# A helical minibinder for an acyl carrier protein

The target was an acyl carrier protein from Actinomycetes: MWDEPFEQLLRKHLSLLEDGDVITAETSLRDFGLDSLGVVELLSSLEQTYGVRFVDDALHLDNFATPGVLWDTLAAMRSPAG

The starting design was a 93-residue minibinder: SMLERLINAVRELIEQLKKAGANYEKVEKLEKDFEEFVKSDKIDYYYKIQMDQIADLMKENKGDPEIISLLQEAQFLISVIHVRMREIAAANQ

Predicted structure:
Amino acid sequence: MWDEPFEQLLRKHLSLLEDGDVITAETSLRDFGLDSLGVVELLSSLEQTYGVRFVDDALHLDNFATPGVLWDTLAAMRSPAG
Amino acid sequence: SMLERLINAVRELIEQLKKAGANYEKVEKLEKDFEEFVKSDKIDYYYKIQMDQIADLMKENKGDPEIISLLQEAQFLISVIHVRMREIAAANQ
């Protein structure tokens, strides 16, 4: 389960997502309009919102496939040592 | 450095594109333009060229999931490098 700011950022960057659509951990972000530029914009917004920097293993396109994988990636960056 | 690691990751992706059999001439041109991109202060110019080159390669290879996956990752990493280079340029003005 992710927080409200994360939900709002996804909705902002998913151009094909309609109001009332449910976002689940398995939702394909690409299918809902997250293209290559959109991924970089979402990444930048996440960095600013959560005070993190995507580096190394976090910088793989697979990490932007679904909300569940992206949230887990983000959570790992916020608590890297435990 | 983090930027250097990203640059090397793109170089590896380009080598994988060559091994996967993507259009050799176009991949070599992309490689040459990527190296100018990382050396030059004309980062917006070379970024645009590379995005067009990758889009052309994706269209040409859309039936090959391995090549498409490599191109998508290269497109992503080159775009991240571009943002980071712009951040550095802005800080140094």

The site combined a hydrophobic patch (the target's Leu37, Val39, Val40, Leu43, Leu59 and Leu61) with polar and charged neighbours, including Arg30, Ser36, Glu47, Arg53 and Asp56. The binder's fourth helix lay across this surface, while its first helix met the target loop running from Val55 to Leu59.

All structures and effects on binding described here were computed, not measured. Each candidate was made by substituting binder residues in the best design so far, and was compared with that design.

## Phenylalanine 76 to methionine and valine 80 to leucine

With phenylalanine 76 to methionine and valine 80 to leucine included, the binder was predicted to fall far short of the starting design. No reliable complex emerged. In helix 4, Phe76 had nestled among the target's Val39, Val40, Leu43, Leu59, His60 and Leu61, with Val80 against target Leu59. A flexible methionine may fill that space poorly, or leucine may crowd it.

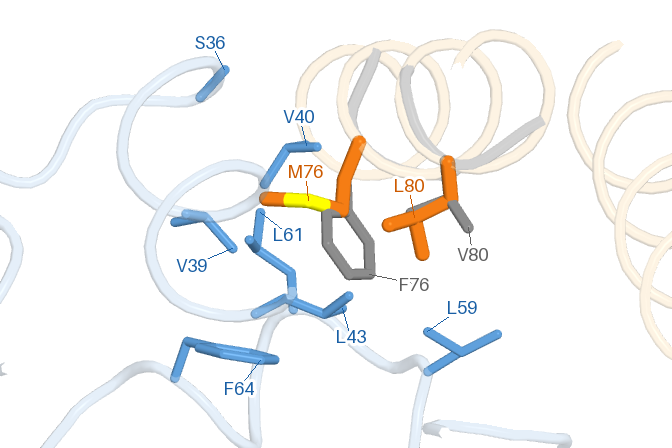
Positions 76 and 80 near target Val40, Leu43, Leu59 and Leu61, overlaid on the earlier pose, with old side chains gray, new ones orange and target residues blue. In every panel, a dashed line is a polar contact in that particular model; the discussion ignores those that don't recur across predictions.

## Valine 83 to tyrosine and glutamate 87 to aspartate

When introduced together, valine 83 to tyrosine and glutamate 87 to aspartate had little effect on predicted binding. Val83 had only grazed the target, whereas tyrosine lay against its Val40, Leu43 and Ser44 and hydrogen-bonded to Ser44 and Glu47. Asp87 preserved a salt bridge to target Arg53. The added contacts brought no evident benefit, and neither substitution was kept.

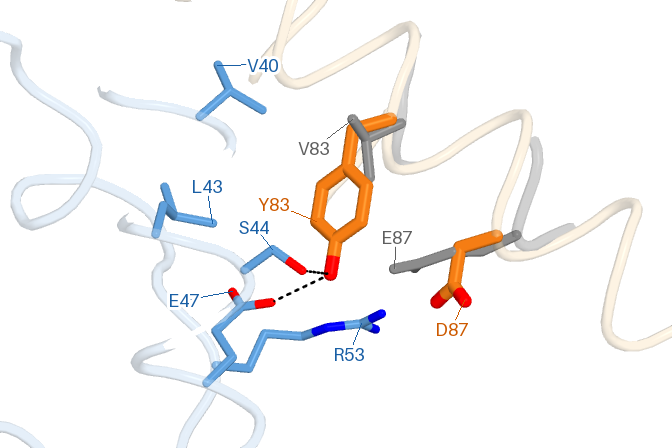
Tyr83 and Asp87 with target Val40, Leu43, Ser44, Glu47 and Arg53.

## Tyrosine 47 to tryptophan and glutamine 72 to glutamate

The variant with tyrosine 47 to tryptophan and glutamine 72 to glutamate was predicted to bind better. In helix 4, Gln72 had merely brushed target Arg30, but the negatively charged glutamate formed a salt bridge with it. In helix 3, tryptophan reached the edge of target Leu37, where tyrosine had made no lasting contact. Either could have contributed, and both were carried forward.

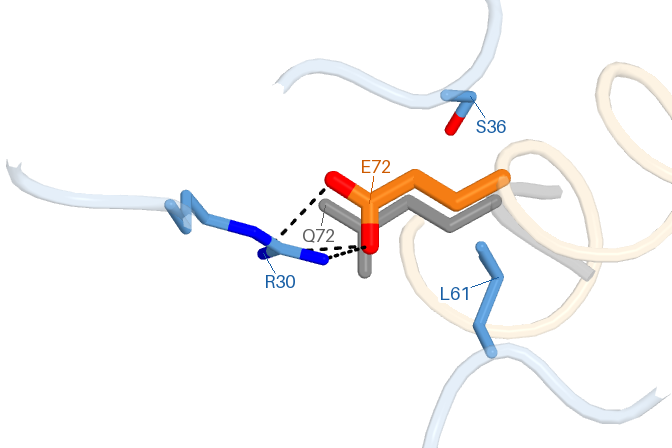
Glutamine 72 to glutamate, with target Arg30, Ser36 and Leu61.

## Glutamine 50 to asparagine

With glutamine 50 to asparagine, the binder was expected to track the best design so far closely. Neither amide engaged the target steadily from this helix 3 position, so shortening it probably mattered little. Gln50 stayed.

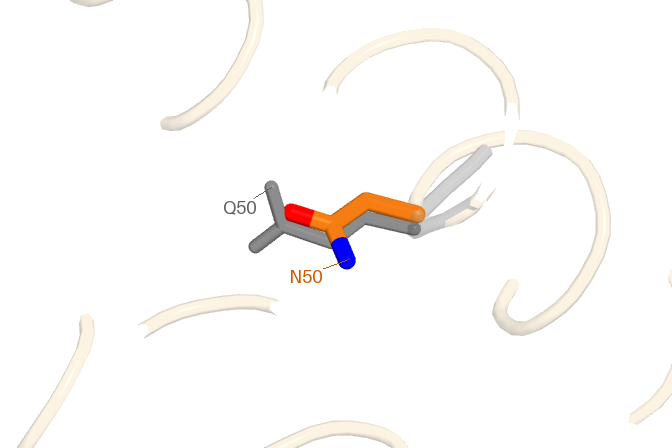
Glutamine 50 to asparagine, with no target residue near enough to draw.

## Leucine 6 to isoleucine and serine 79 to glycine

Leucine 6 to isoleucine and serine 79 to glycine together improved predicted binding. Ile6 in helix 1 rested on target Leu59, as leucine had, while Gly79 in helix 4 retained only a trace of serine's contact with target Val40. Removing a hydroxyl beside a hydrophobic surface may have helped, but the contacts offered no clear explanation. Both substitutions were adopted.

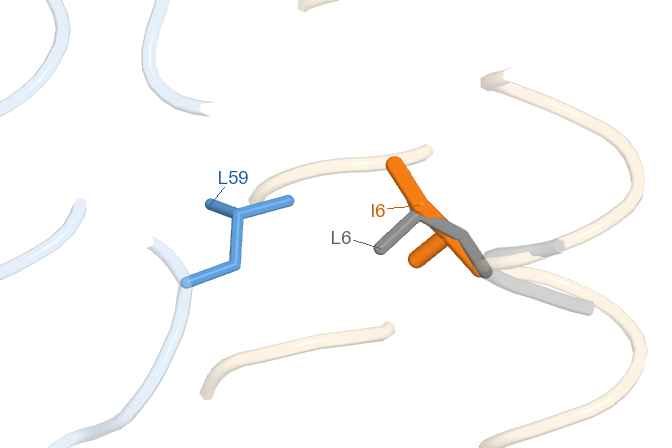
Leucine 6 to isoleucine beside target Leu59.

## Glutamine 75 to valine

The glutamine 75 to valine variant was predicted to bind far worse, and its placement on the target was uncertain. From helix 4, Gln75 had hydrogen-bonded to target Ser36 and lain against both Ser36 and Leu37. Valine is shorter, lacks a polar group and favors helices less, any of which could have hurt.

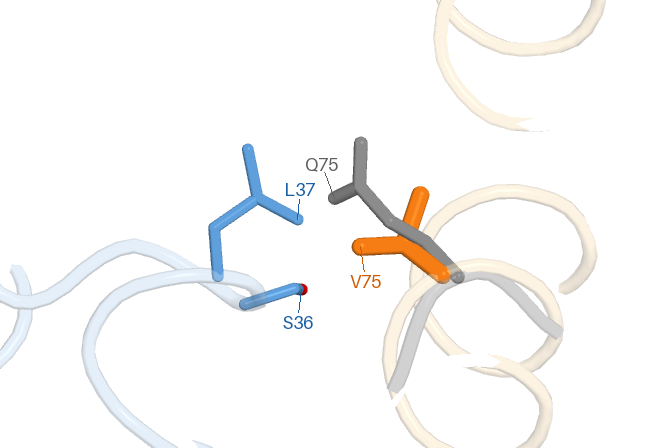
Glutamine 75 to valine near target Ser36 and Leu37, overlaid on the earlier pose.

## Glutamate 72 to aspartate and arginine 84 to methionine

With glutamate 72 to aspartate and arginine 84 to methionine, the binder was expected to trail the best design so far by a wide margin. No dependable arrangement was found. Arg84 in helix 4 had formed a salt bridge with target Glu47, hydrogen-bonded to the backbone of target Phe54 and leaned on target Arg53 despite their like charges. Methionine cannot supply those polar bonds, and the shorter Asp72 may also have struggled to reach target Arg30.

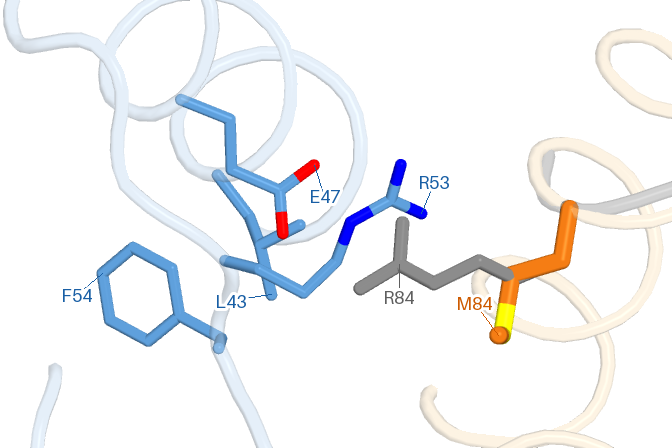
Arginine 84 to methionine near target Glu47, Arg53 and Phe54, overlaid on the earlier pose.

## Glutamate 73 to leucine and phenylalanine 76 to serine

Glutamate 73 to leucine and phenylalanine 76 to serine severely impaired predicted binding, leaving no trustworthy complex. Serine would leave much of the ring's hydrophobic seat empty. Leucine also replaced a polar helix 4 residue that had skimmed target Leu59, His60 and Leu61, so the loss could not be assigned to position 76 alone.

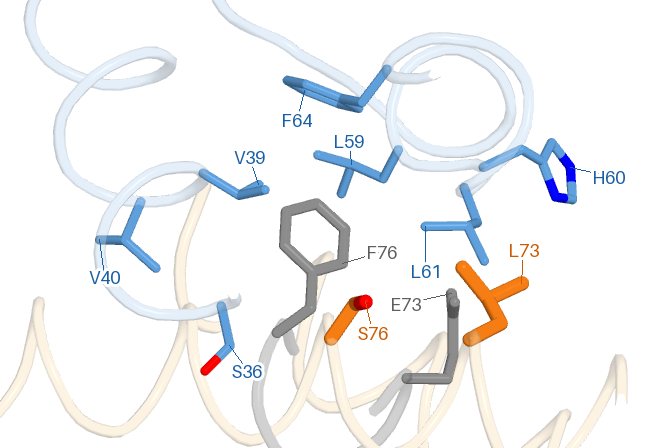
Leu73 and Ser76 with target Val39, Val40, Leu59, His60 and Leu61.

## Lysine 19 to glutamate and arginine 84 to lysine

The variant with lysine 19 to glutamate and arginine 84 to lysine was predicted to bind worse. Position 19 in helix 1 had no steady target contact in either form. Lys84 kept the salt bridge to target Glu47 but lost the hydrogen bond to Phe54 and the packing against Arg53, whose like charge remained close. The binder's Glu87 also lost its bridge to that arginine, suggesting a wider disturbance.

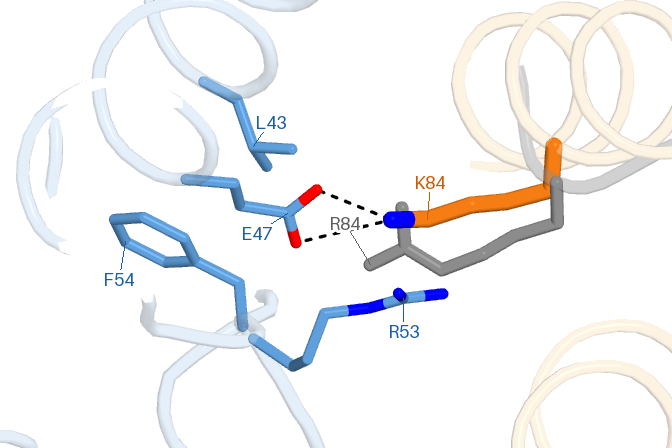
Arginine 84 to lysine, with target Leu43, Glu47, Arg53 and Phe54.

## Glutamate 73 to leucine

Carrying only glutamate 73 to leucine, the binder was predicted to underperform the best design so far greatly. Glutamate's light contacts with target Leu59, His60 and Leu61 dwindled to a touch on Leu61. So small a change hardly explained the loss, though a nonpolar side chain may be ill suited to the loop's exposed backbone.

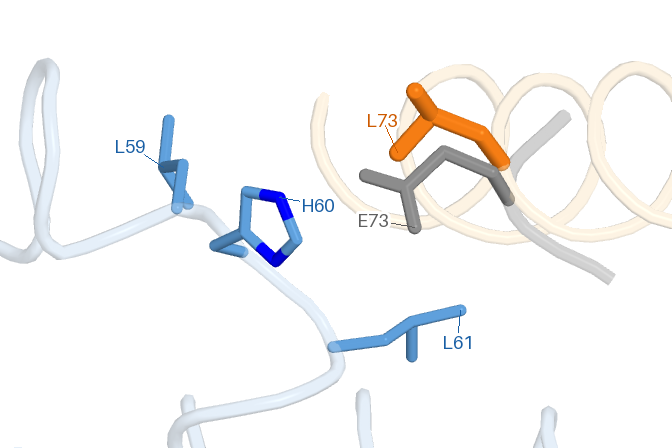
Glutamate 73 to leucine beside target Leu59, His60 and Leu61.

## Isoleucine 6 to glutamine and glutamate 87 to glycine

Introducing isoleucine 6 to glutamine and glutamate 87 to glycine weakened predicted binding. Gln6 still met target Leu59, but offered it a more polar partner. Gly87 gave up the salt bridge to target Arg53 and may have loosened helix 4. The hydrogen bond from binder Gln75 to target Ser36 also disappeared.

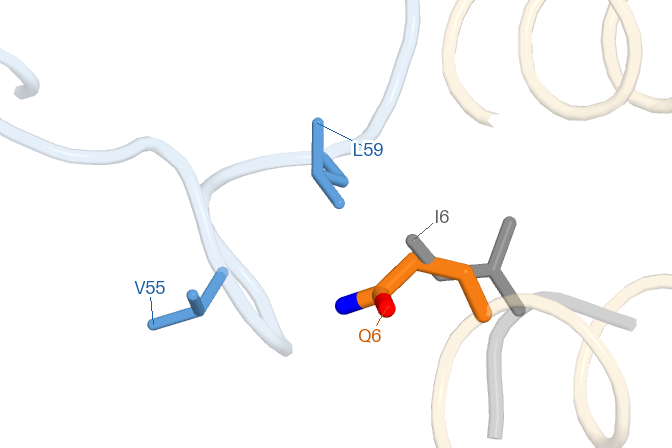
Isoleucine 6 to glutamine, with target Val55 and Leu59.

## Glutamate 72 to lysine and glutamate 73 to aspartate

The variant with glutamate 72 to lysine and glutamate 73 to aspartate was predicted to bind much worse. Glu72 had paired with target Arg30 and made a backbone hydrogen bond to target Ser36. Lysine held neither contact, plausibly because arginine repels it. The shorter Asp73 only grazed target Leu61 and may have added to the loss.

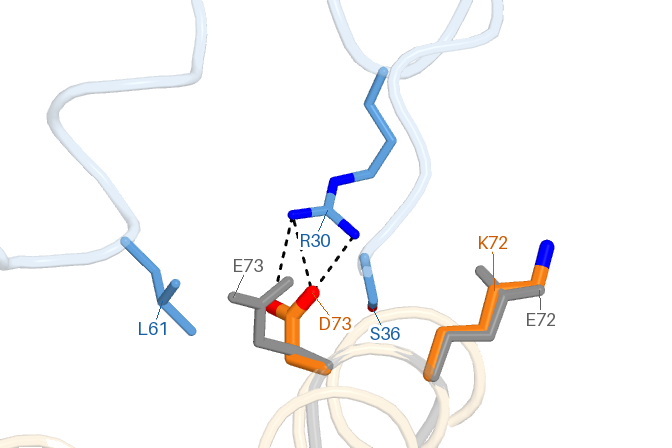
Lys72 and Asp73 near target Arg30, Ser36 and Leu61, with the old binder overlaid on the new pose.

## Leucine 77 to phenylalanine and glutamate 87 to arginine

With leucine 77 to phenylalanine and glutamate 87 to arginine, the binder was expected to lag far behind the best design so far. Yet Phe77 in helix 4 met target Leu59 more fully than leucine had, and Arg87 traded the bridge to target Arg53 for one to Glu47, adding hydrogen bonds to target Ser44. These plausible-looking contacts did not account for the result.

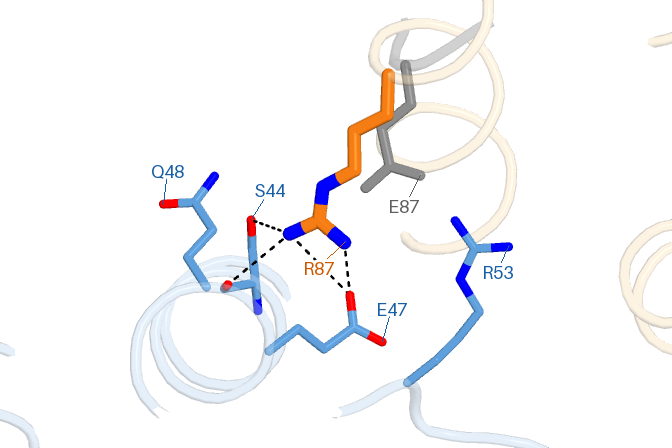
Glutamate 87 to arginine, with target Ser44, Glu47, Gln48 and Arg53.

## Methionine 51 to glutamine

Methionine 51 to glutamine left predicted binding essentially unchanged. Packing from this helix 3 position against target Leu37 faded, while binder Glu73 gained a hydrogen bond to the backbone of target Leu61. The methionine contact appeared dispensable, but the substitution was not adopted.

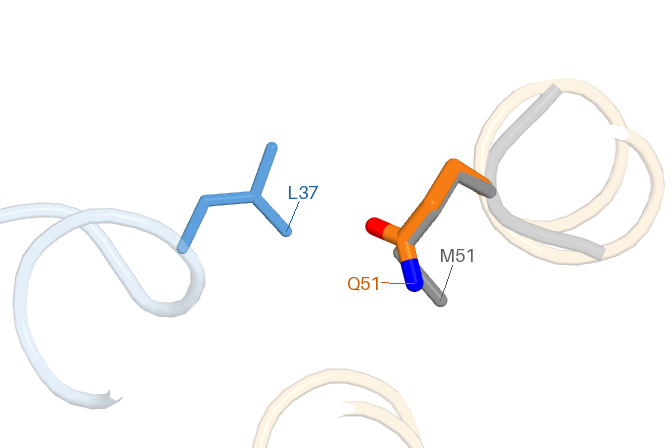
Methionine 51 to glutamine beside target Leu37.

## Leucine 77 to glutamate and arginine 84 to tyrosine

The variant with leucine 77 to glutamate and arginine 84 to tyrosine was predicted to bind far worse and could not be placed reliably. Glutamate put a charge where leucine had bordered target Leu59, and tyrosine lacked the charge to pair with target Glu47. Either mismatch could have been responsible.

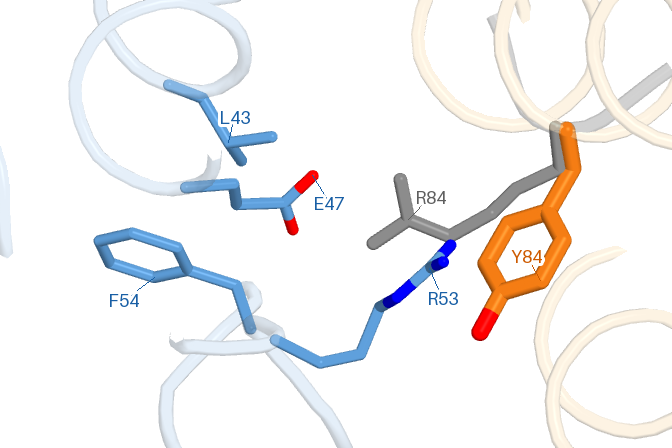
Arginine 84 to tyrosine near target Glu47, Arg53 and Phe54, overlaid on the earlier pose.

## Arginine 84 to lysine

With arginine 84 to lysine alone, the binder was predicted to fall well below the best design so far, a large loss with no dependable complex. Positive charge was apparently insufficient: arginine's broad guanidinium group may be needed to engage target Glu47 and the Phe54 backbone together. Why the loss was milder alongside Glu19 remained unclear.

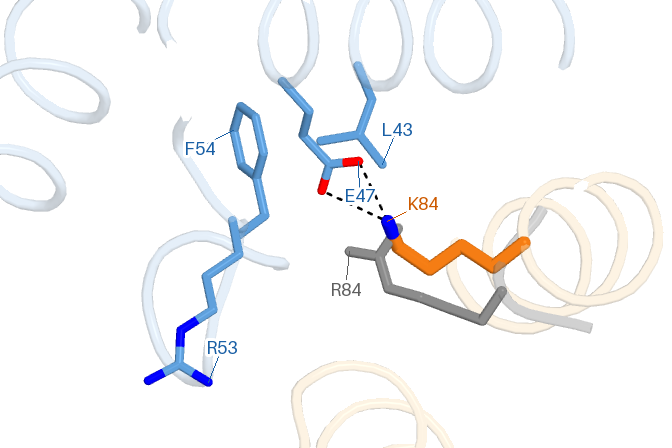
Arginine 84 to lysine, shown with target Glu47, Arg53 and Phe54.

## Glutamine 75 to leucine and arginine 84 to lysine

Glutamine 75 to leucine combined with arginine 84 to lysine sharply reduced predicted binding, and the binder's position was again uncertain. Leucine cannot reproduce glutamine's hydrogen bond to target Ser36. However, Lys84 alone had caused a large loss, so this candidate revealed little about position 75.

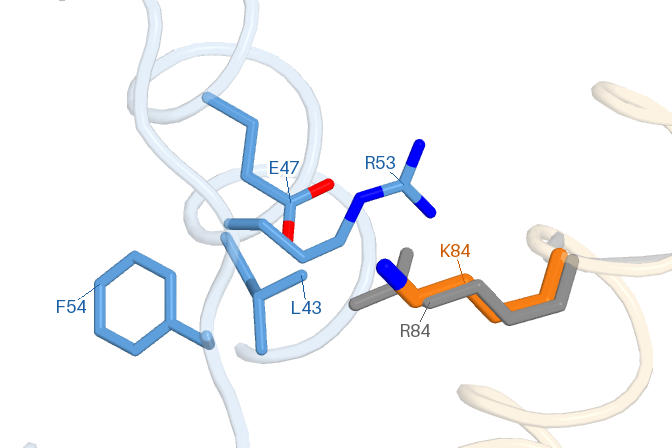
Arginine 84 to lysine near target Glu47, Arg53 and Phe54, overlaid on the earlier pose.

## Methionine 85 to lysine

The methionine 85 to lysine variant was predicted to bind about as well. Although next to Arg84 in helix 4, neither side chain contacted the target steadily. Binder Glu73 again picked up a hydrogen bond to the target's Leu61 backbone, without evident benefit. Met85 was retained.

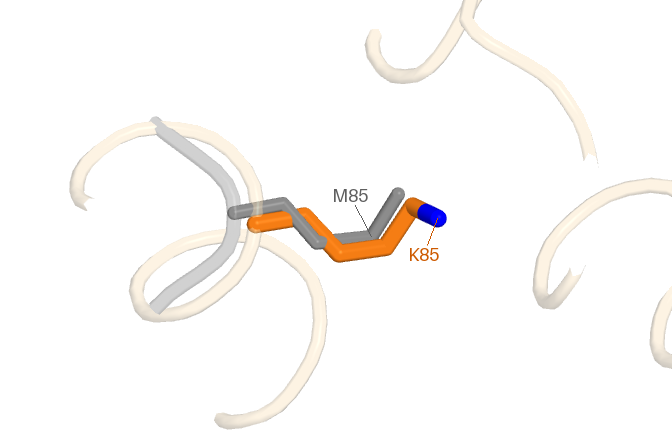
Methionine 85 to lysine, with no target residue within drawing range.

## Glutamate 73 to glutamine

With glutamate 73 to glutamine, the binder was predicted to outbind the best design so far. Where glutamate had made only light contact, glutamine hydrogen-bonded to the backbone of target Leu59 and Leu61 and settled against His60. Unlike a carboxylate, an amide both donates and accepts hydrogen bonds, and it probably had a reach that aspartate lacked and a polarity that leucine lacked. The substitution was kept.

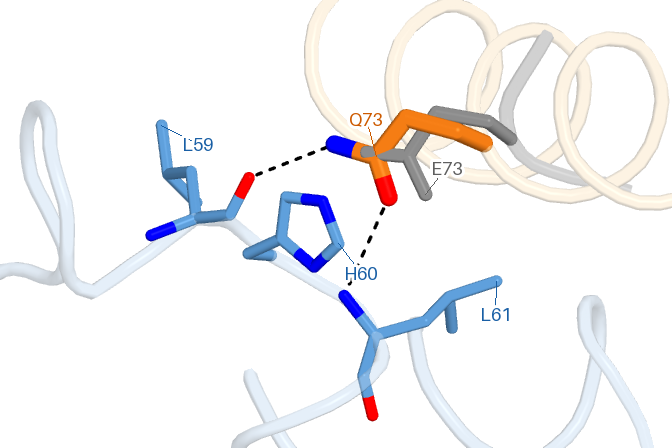
Glutamate 73 to glutamine, with target Leu59, His60 and Leu61.

## The final design

The best design overall carried Ile6, Trp47, Glu72, Gln73 and Gly79. It was predicted to bind far better than the starting design, with a confidently modelled interface.

Its sequence was: SMLERIINAVRELIEQLKKAGANYEKVEKLEKDFEEFVKSDKIDYYWKIQMDQIADLMKENKGDPEIISLLEQAQFLIGVIHVRMREIAAANQ

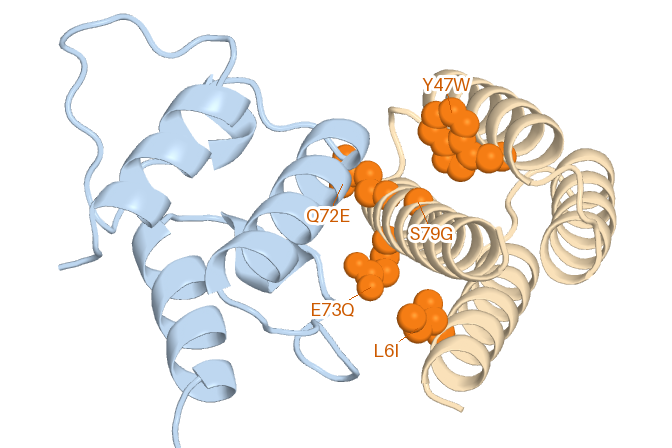
The final complex, with the target pale blue, the binder pale orange and the substituted side chains as orange spheres.

## What this target wants from a binder

The predictions favor an interface carried by helix 4, with a hydrophobic centre flanked by well-matched polar groups. The clearest preferences, each tested singly, are for binder Gln73 against the target's Leu59 to Leu61 backbone, Gln75 at target Ser36, and Arg84 at target Glu47 and Phe54.

Paired substitutions give less certain support to an aromatic ring at binder position 76 in the hydrophobic patch, glutamate at 72 facing target Arg30, and an acid at 87 facing target Arg53. They also favor an aliphatic residue at 6 beside target Leu59, tryptophan at 47 beside target Leu37, and glycine at 79 over target Val40. Binder positions 50, 51 and 85 tolerated the replacements tried.

The predictions argue against leucine at 73, valine at 75 and even the conservative lysine at 84, and more tentatively against positive charge at 72 or 87 and loss of the ring at 76. Extra contacts alone did not ensure better predicted binding.